Student: The target is an HPr domain-containing protein from Eubacteriales: MAGEILAANEVSVEFTNVNEIQEFVQMIKEFKGDLDMKQGRMTVDAKSILGICSLNMQDKMELQVHSGEFEKLIDKIRKFIR

The starting binder is a nanobody: DVQLVESGGGLVQPGGSLRLSCAASGFTSGILVMGWFRQAPGKEREFIGAIGLSDGKLFYAVSVKGRFTISRDNSKNTLYLQMNSLRPEDTAVYYCAADTRPSPSAWRPTPYWGQGTLVTVSS

Here is the predicted structure of the unmutated complex.
């Protein structure tokens, strides 16, 4: 039961290359809520390209939405939810 | 103490080339990733590219792909940015940045920035 059942403020995302990371960061840069990207023990600022590049793109990452309009964000980034 | 020191900036003509260096020192907990950013006057800081230090993976922004090359010297802990086919729009202060491995007392990677080196592309 992995990947599909997340906490109410958490969704699984994947990136295949840095251009997708760049596109993702552009889509979320004006989102007013607090966002973290998590992978295992690592937590980075989800709005930081350098931070996300330090994670392993071969595996899924977990976007944590600590505040703001969760469903609007999910609609924007749906292409990265895998 | 942790330091990132950029060098190699200067005045160059359009179409020219320039190589920037970033010397890293004092990093006892290791570096996960290093990268280059730039900021033109009155604009937001722009990502240029990065290199993961454990796997050597390279990342480039679309705006510079094919013109800029990132490399490193493992023996000196130095990051390079080779800039070719320079244009006036490349005029900016160029920054080196690094994220370190988390320590037991630091839950997240700690970002470090250099002071920047000015690149001016003008005839």
């Amino acid at each position: 039961m992995a990947g599909e059942i997340l906490a109410a403020n958490e969704v699984s995302v994947e990136f295949t290359n840095v251009n997708e990371i760049q596109e993702f960061v552009q889509m979320i840069k004006e989102f007013k809520g607090d966002l973290d990207m998590k992978q295992g023990r690592m937590t980075v600022d989800a709005k930081s390209i350098l931070g996300i590049c330090s994670l392993n793109m071969q595996d899924k990452m977990e976007l944590q939405v600590h505040s703001g309009e969760f469903e609007k964000l999910i609609d924007k980034i749906r292409k990265f939810i895998r | 103490d942790v330091q990132l020191v950029e060098s190699g900036g200067g005045l160059v003509q359009p179409g020219g080339s320039l190589r920037l260096s970033c010397a890293a020192s004092g990093f006892t907990s290791g570096i996960l990733v290093m990268g280059w950013f730039r900021q033109a006057p009155g604009k937001e800081r722009e990502f240029i590219g990065a290199i993961g230090l454990s796997d050597g993976k390279l990342f480039y922004a679309v705006s510079v792909k094919g013109r800029f090359t990132i490399s490193r010297d493992n023996s000196k802990n130095t990051l390079y940015l080779q800039m070719n086919s320079l244009r006036p729009e490349d005029t900016a202060v160029y920054y080196c940045a690094a994220d370190t491995r988390p320590s037991p007392s630091a839950w997240r990677p700690t970002p470090y920035w250099g002071q920047g080196t000015l690149v001016t592309v003008s005839s």

What does the site look like?

Tutor: With each chain numbered sequentially, not by an antibody scheme, the target offers a largely hydrophobic patch of V18, I49, L50, C53 and M57, bordered by S48 and S54. Nearby are a strand carrying M42, T43 and V44, and the charged D36 and R41. All structures and outcomes here are computed predictions, untested by experiment.

Student: Round 1 mutates the binder with F59->I and R108->L. What do those residues do?

Tutor: F59 in CDR2 rests against target V18, C53 and M57, while R108 in CDR3 forms a salt bridge with target D36 and touches T43. The pair comes out behind in the prediction. The model cannot place this variant reliably, so neither mutation can be singled out.

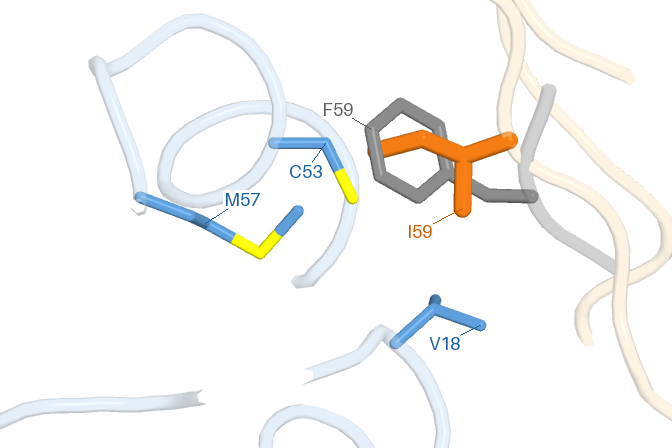
F59->I near target V18, C53 and M57, with the old side chain gray, the new one orange and target residues blue. In every panel, a dashed line is a polar contact in that particular model; the description keeps to bonds found in a majority of the models.

Student: Round 2 combines A50->D and R108->S. How does that go?

Tutor: Binder A50 in CDR2 grazes target L50, and R108 pairs with target D36. This variant is less likely to bind, by the model, and has no dependable pose. Losing the salt bridge or putting a charge beside a leucine could be responsible.

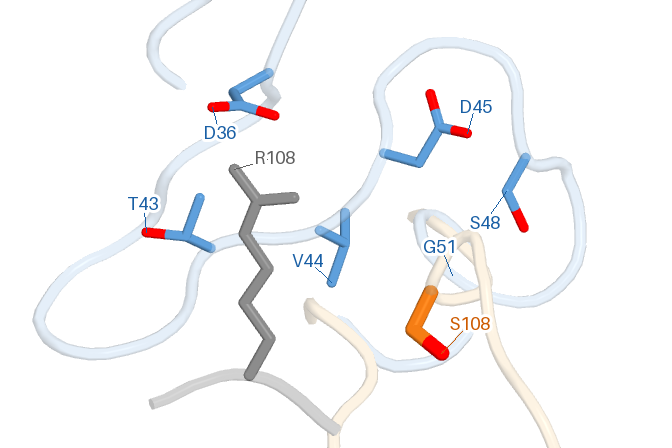
R108->S, laid onto the earlier design's pose, near target D36, T43 and V44.

Student: What about W107->D with P109->L in round 3?

Tutor: Both are in CDR3, where W107 brushes target R41 and T43, and P109 lies against target V44. The variant comes out far ahead in the prediction and becomes the running best. D107 makes a salt bridge with target R41, L109 covers target M42 and V44, and both form backbone hydrogen bonds with the backbone of target T43. The backbone of binder S105 also bonds to R41. The loop probably fits better along the strand, though this round cannot divide the credit.

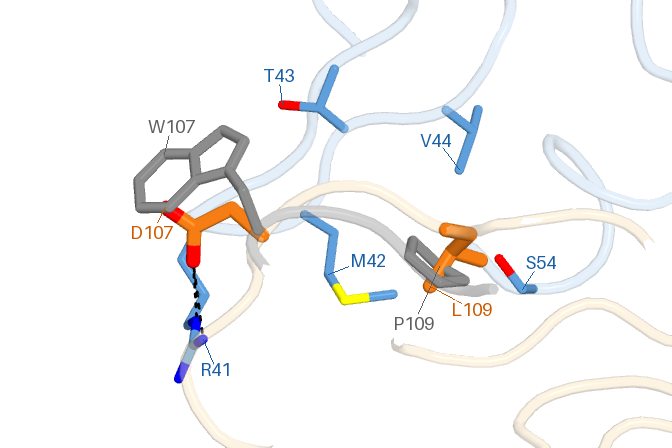
W107->D and P109->L beside target R41, M42, T43 and V44.

Student: Round 4 brings F59->Y and R101->W. What happens?

Tutor: F59 sits on the hydrophobic patch, and R101 in CDR3 is close to the like charge of target R41. By the model, the result is less likely to bind than the running best. Y59 keeps the same partners and W101 reaches target M42, but binder S105 loses its bond to R41 and D107 its packing there. The added hydroxyl or a disturbed loop may be the cost.

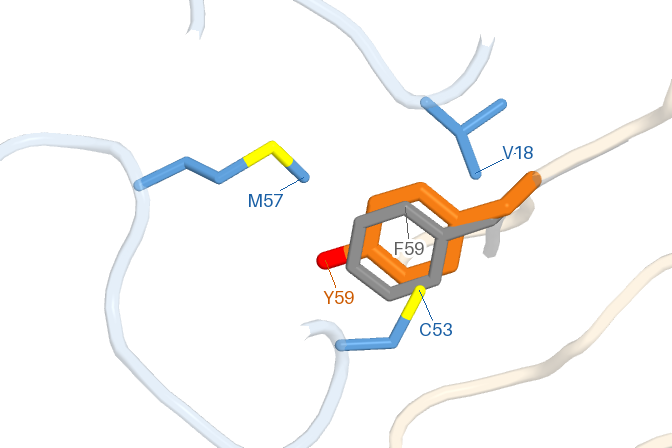
F59->Y against target V18, C53 and M57.

Student: And round 5, M34->A with R101->D?

Tutor: M34 in CDR1 only skims target L50, while R101 neighbors target R41. The prediction puts this pair behind. D101 gains a salt bridge with R41, yet the binder again loses the S105 bond and D107 packing. The new charge pair may compete with existing contacts, or the smaller A34 may weaken the nanobody's core.

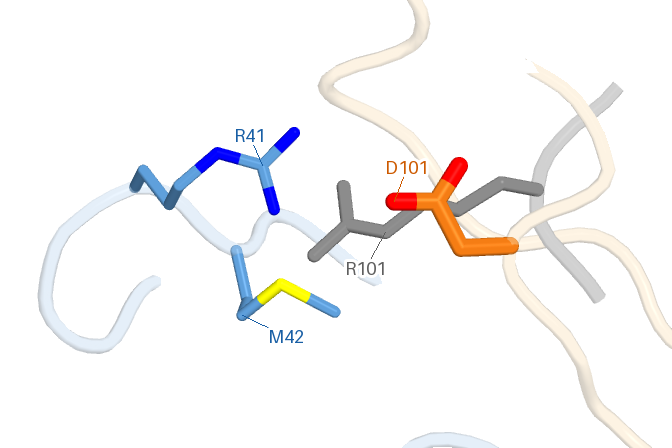
R101->D near target R41 and M42.

Student: Round 6 is G35->E alone. How does it fare?

Tutor: G35 in CDR1 makes marginal contact with target L50. The mutant is far less likely to bind, by the model, and no reliable pose emerges. A plausible reason is that glutamate brings bulk and charge where there is room for neither.

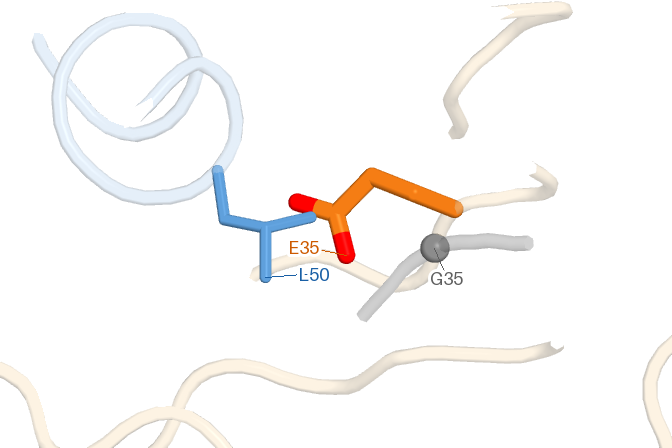
G35->E beside target L50.

Student: What does G52->R do in round 7?

Tutor: G52 in CDR2 has no consistent contact with the target. The mutation comes out ahead in the prediction and joins the running best. R52 lies against target S54 and hydrogen bonds to the backbone of target L55, so its length probably lets it use surface that glycine cannot reach.

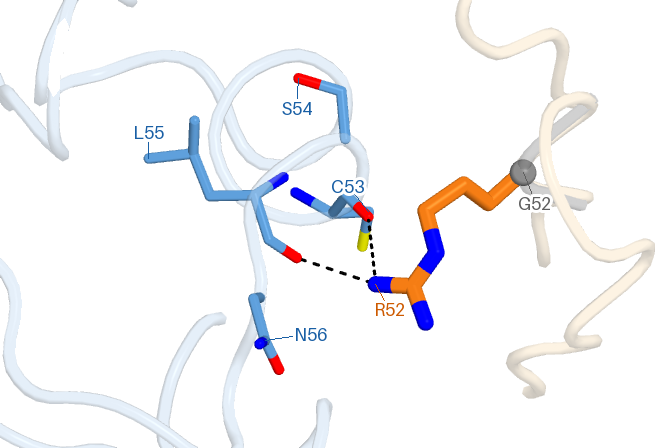
G52->R near target C53, S54, L55 and N56.

Student: Round 8 tries L109->S. What follows?

Tutor: L109 covers target M42 and V44 and bonds to the T43 backbone. The prediction is about level, so leucine stays. S109 gives up the packing, and binder D99 loses a hydrogen bond to target G51, but the T43 bond survives. The side chain at 109 seems to matter little.

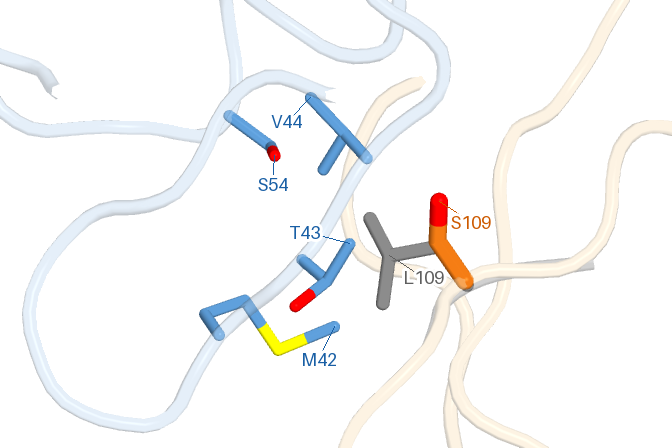
L109->S beside target M42, T43 and V44.

Student: And D107->N in round 9?

Tutor: D107 has a salt bridge and packing with target R41, plus its backbone bond to target T43. The variant is about as likely to bind, by the model, and is not kept. N107 retains all but the salt bridge, suggesting that the charge is dispensable.

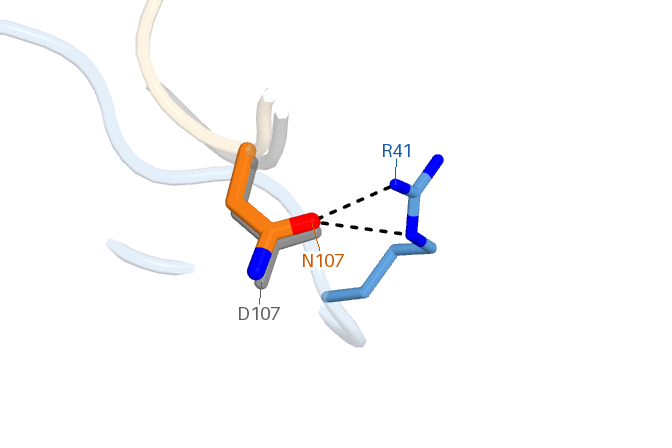
D107->N next to target R41.

Student: Round 10 makes F59->V. Where does it land?

Tutor: F59 spans target V18, C53 and M57. Valine lands behind in the prediction. It only grazes C53 and M57, and although binder F37 and A50 gain contacts with target I49 and C53 respectively, these apparently cannot replace the ring's broad coverage.

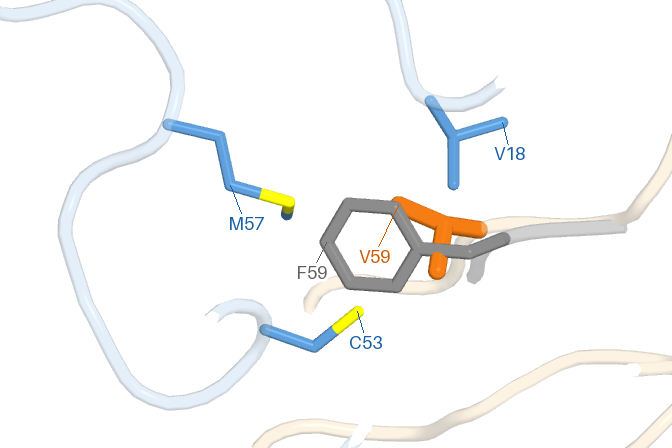
F59->V facing target V18, C53 and M57.

Student: How about R52->L in round 11?

Tutor: R52 touches target S54 and bonds to the L55 backbone. Leucine makes the design less likely to bind, by the model. It still meets S54, but its side chain cannot donate a hydrogen bond, which points to that bond as part of arginine's value.

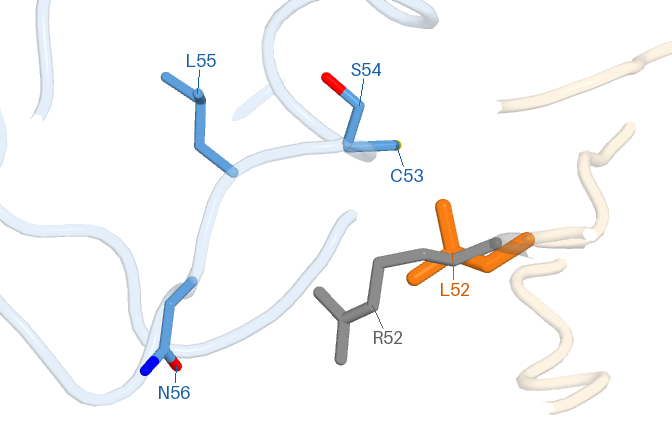
R52->L near target S54 and L55.

Student: Round 12 pairs M34->V with D99->K. What is the result?

Tutor: M34 skims target L50, and D99 in CDR3 hydrogen bonds to the backbone of target G51. This pair falls behind in the prediction. V34 has no stable contact, and K99 lies against target L50 and G51 without the bond. The binder also loses D107's salt bridge and L109's backbone bond, so either mutation may be unsettling CDR3.

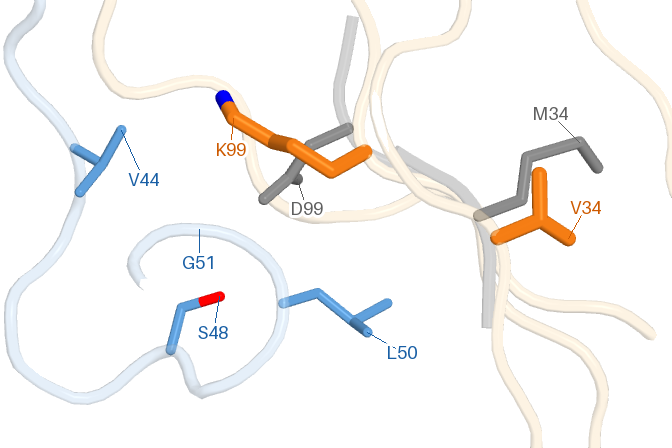
D99->K and M34->V near target V44, S48, L50 and G51.

Student: Round 13 is P111->E. What changes?

Tutor: P111 in CDR3 makes no lasting contact with the target. With glutamate the design is more likely to bind, by the model, and it becomes the running best. E111 hydrogen bonds to target S48, and binder D99 now also rests on target L50. The gain plausibly comes from giving that serine a polar partner.

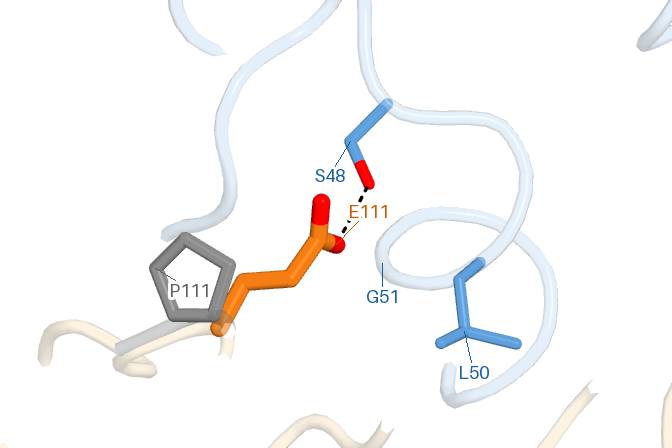
P111->E near target S48, L50 and G51.

Student: What of L32->Q and D99->V in round 14?

Tutor: L32 in CDR1 touches target M42 at this stage, while D99 meets target L50 and bonds to G51. The prediction shows little difference, and neither is kept. Q32 just brushes target S54, V99 lies against L50 and G51, and binder V33 gains target C53. New packing may offset what is lost.

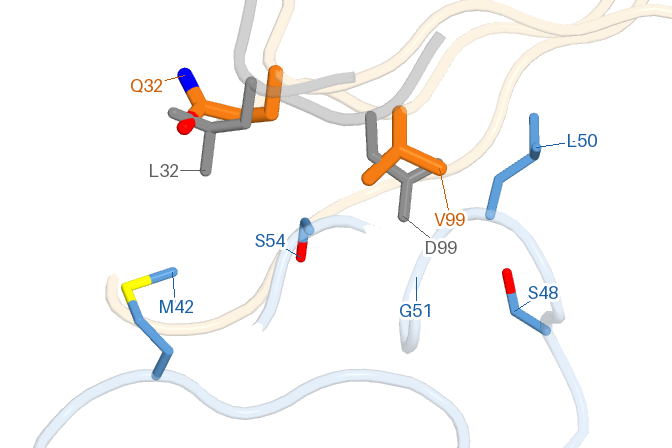
L32->Q and D99->V near target M42, L50, G51 and S54.

Student: Round 15 applies D107->N to this running best. How does it compare?

Tutor: D107 still holds target R41 and T43. The two designs come out roughly even in the prediction, so aspartate stays. N107 replaces the salt bridge with a hydrogen bond to R41, apparently an adequate substitute, while binder L32 loses target M42.

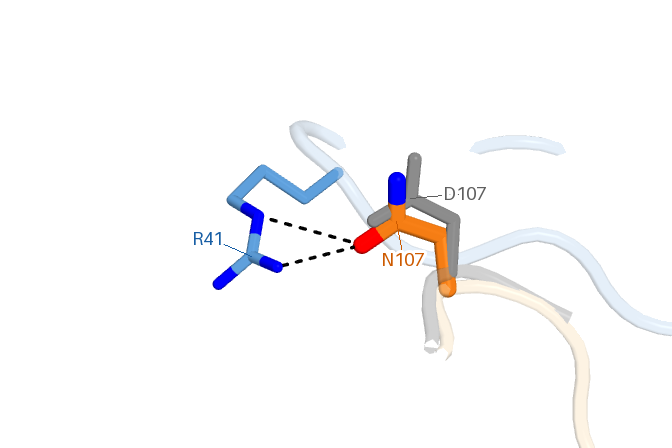
D107->N beside target R41.

Student: Round 16 has D107->F and E111->Y. What then?

Tutor: D107 engages target R41 and T43, and E111 bonds to target S48. The variant comes out far behind in the prediction. F107 keeps only a faint contact with T43, Y111 rests on target L50 without the S48 bond, and binder L32 and D99 lose packing. Removing polar contacts at both places probably explains it, in unknown shares.

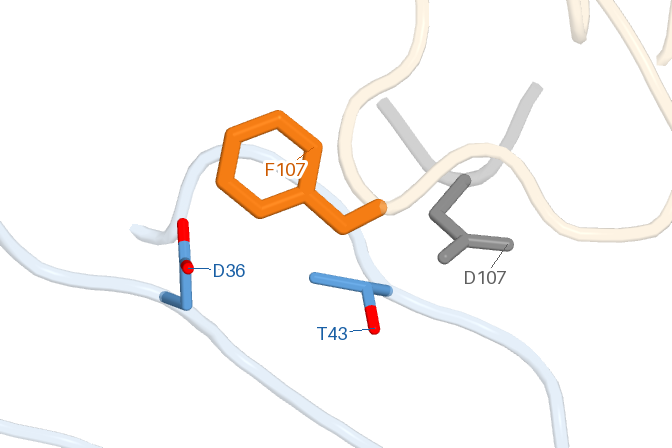
D107->F, with the old binder laid onto the new pose, near target D36 and T43.

Student: And V33->Q with D107->F in round 17?

Tutor: V33 in CDR1 sits against target L50 and S54, and D107 pairs with target R41. By the model, this design is far less likely to bind. Q33 keeps its partners and bonds to the L50 backbone, and binder V62 gains target N19. F107 retains the R41 packing and T43 bond, but the salt bridge goes, as do L109's backbone bond and L32's packing. Phenylalanine at 107 is a suspect in both rounds, though it never appears alone.

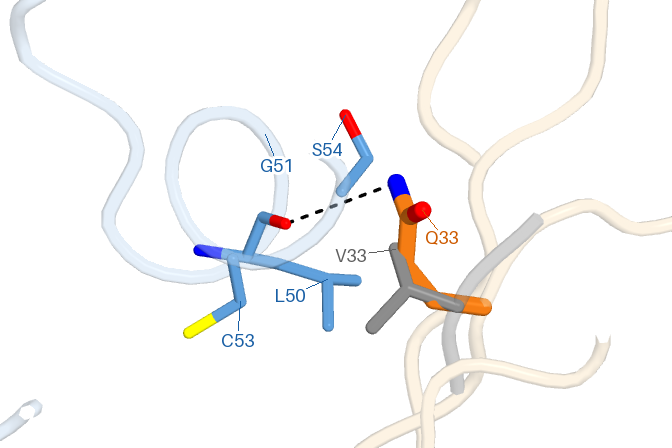
V33->Q near target L50, G51, C53 and S54.

Student: Round 18 makes L109->P. What does that give?

Tutor: L109 lies over target M42 and V44 and bonds to T43. The prediction is essentially unchanged, and leucine remains. Proline keeps the packing but lacks the backbone NH for that bond; binder L32 also loses M42, while V62 bonds to target N19. This hints that W107->D matters more in round 3, although the surrounding design now differs.

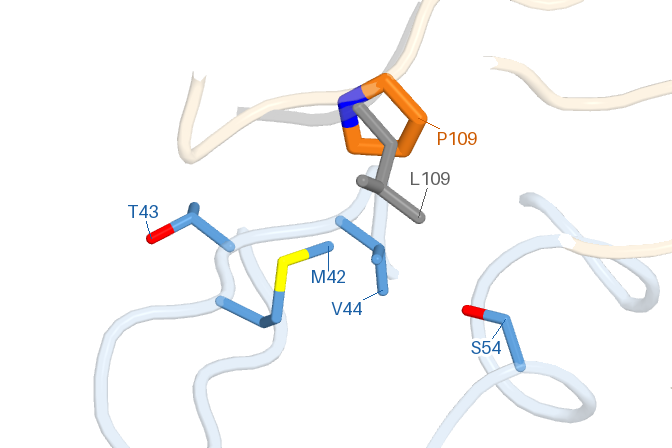
L109->P beside target M42, T43 and V44.

Student: Round 19 combines D99->V and D107->N. How do they do together?

Tutor: D99 contacts target L50 and G51, and D107 target R41 and T43. The model finds the variant about equally likely to bind, so the running best stands. V99 keeps L50, N107 hydrogen bonds to R41 and T43, and binder V33 gains target C53 as L32 loses target M42. Neither negative charge appears essential.

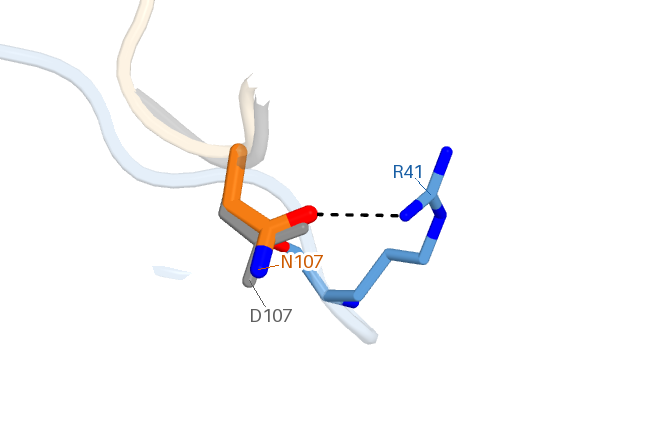
D107->N with target R41.

Student: Which design is best overall?

Tutor: The one from round 13, carrying G52->R, W107->D, P109->L and P111->E. It comes out far ahead of the start in the prediction, with a confidently modelled interface: DVQLVESGGGLVQPGGSLRLSCAASGFTSGILVMGWFRQAPGKEREFIGAIRLSDGKLFYAVSVKGRFTISRDNSKNTLYLQMNSLRPEDTAVYYCAADTRPSPSADRLTEYWGQGTLVTVSS

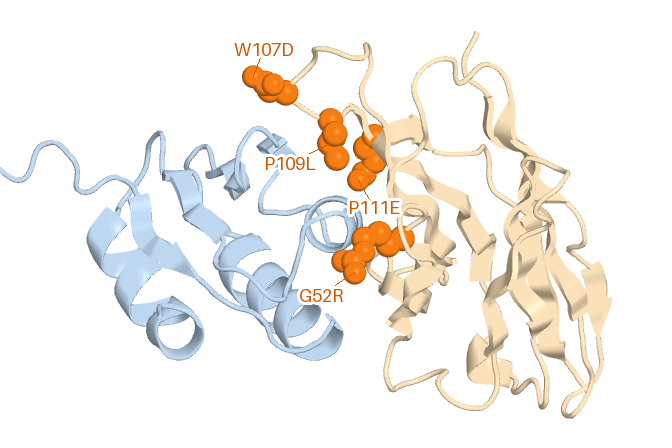
The whole final complex, with the target pale blue, the binder pale orange and side chains that differ from the start as orange spheres.

Student: So what does this target want from a binder?

Tutor: The predictions favor a hydrophobic center with polar contacts around it. Binder V33 and F37 cover target L50, F47 meets target V18 and I49, and F59 spans target V18, C53 and M57, where phenylalanine does better than valine. At the rim, they favor a long hydrogen bond donor at binder position 52, reaching the target L55 backbone, and an acceptor such as glutamate at 111 for target S48.

Along the target's strand, they favor a small polar residue at binder 107, aspartate or asparagine, meeting target R41 while its backbone pairs with T43. Binder 109 tolerates leucine, serine or proline, and 99 accepts valine in the combinations tried. Binder R108 and E44 form salt bridges with target D36 and K29 respectively, though no round isolates their worth.

The predictions argue against glutamate at binder 35, valine at 59 and leucine in place of R52. With less certainty, because the mutations come in pairs, they also disfavor aromatics at 107, lysine at 99, and replacing R101 or R108.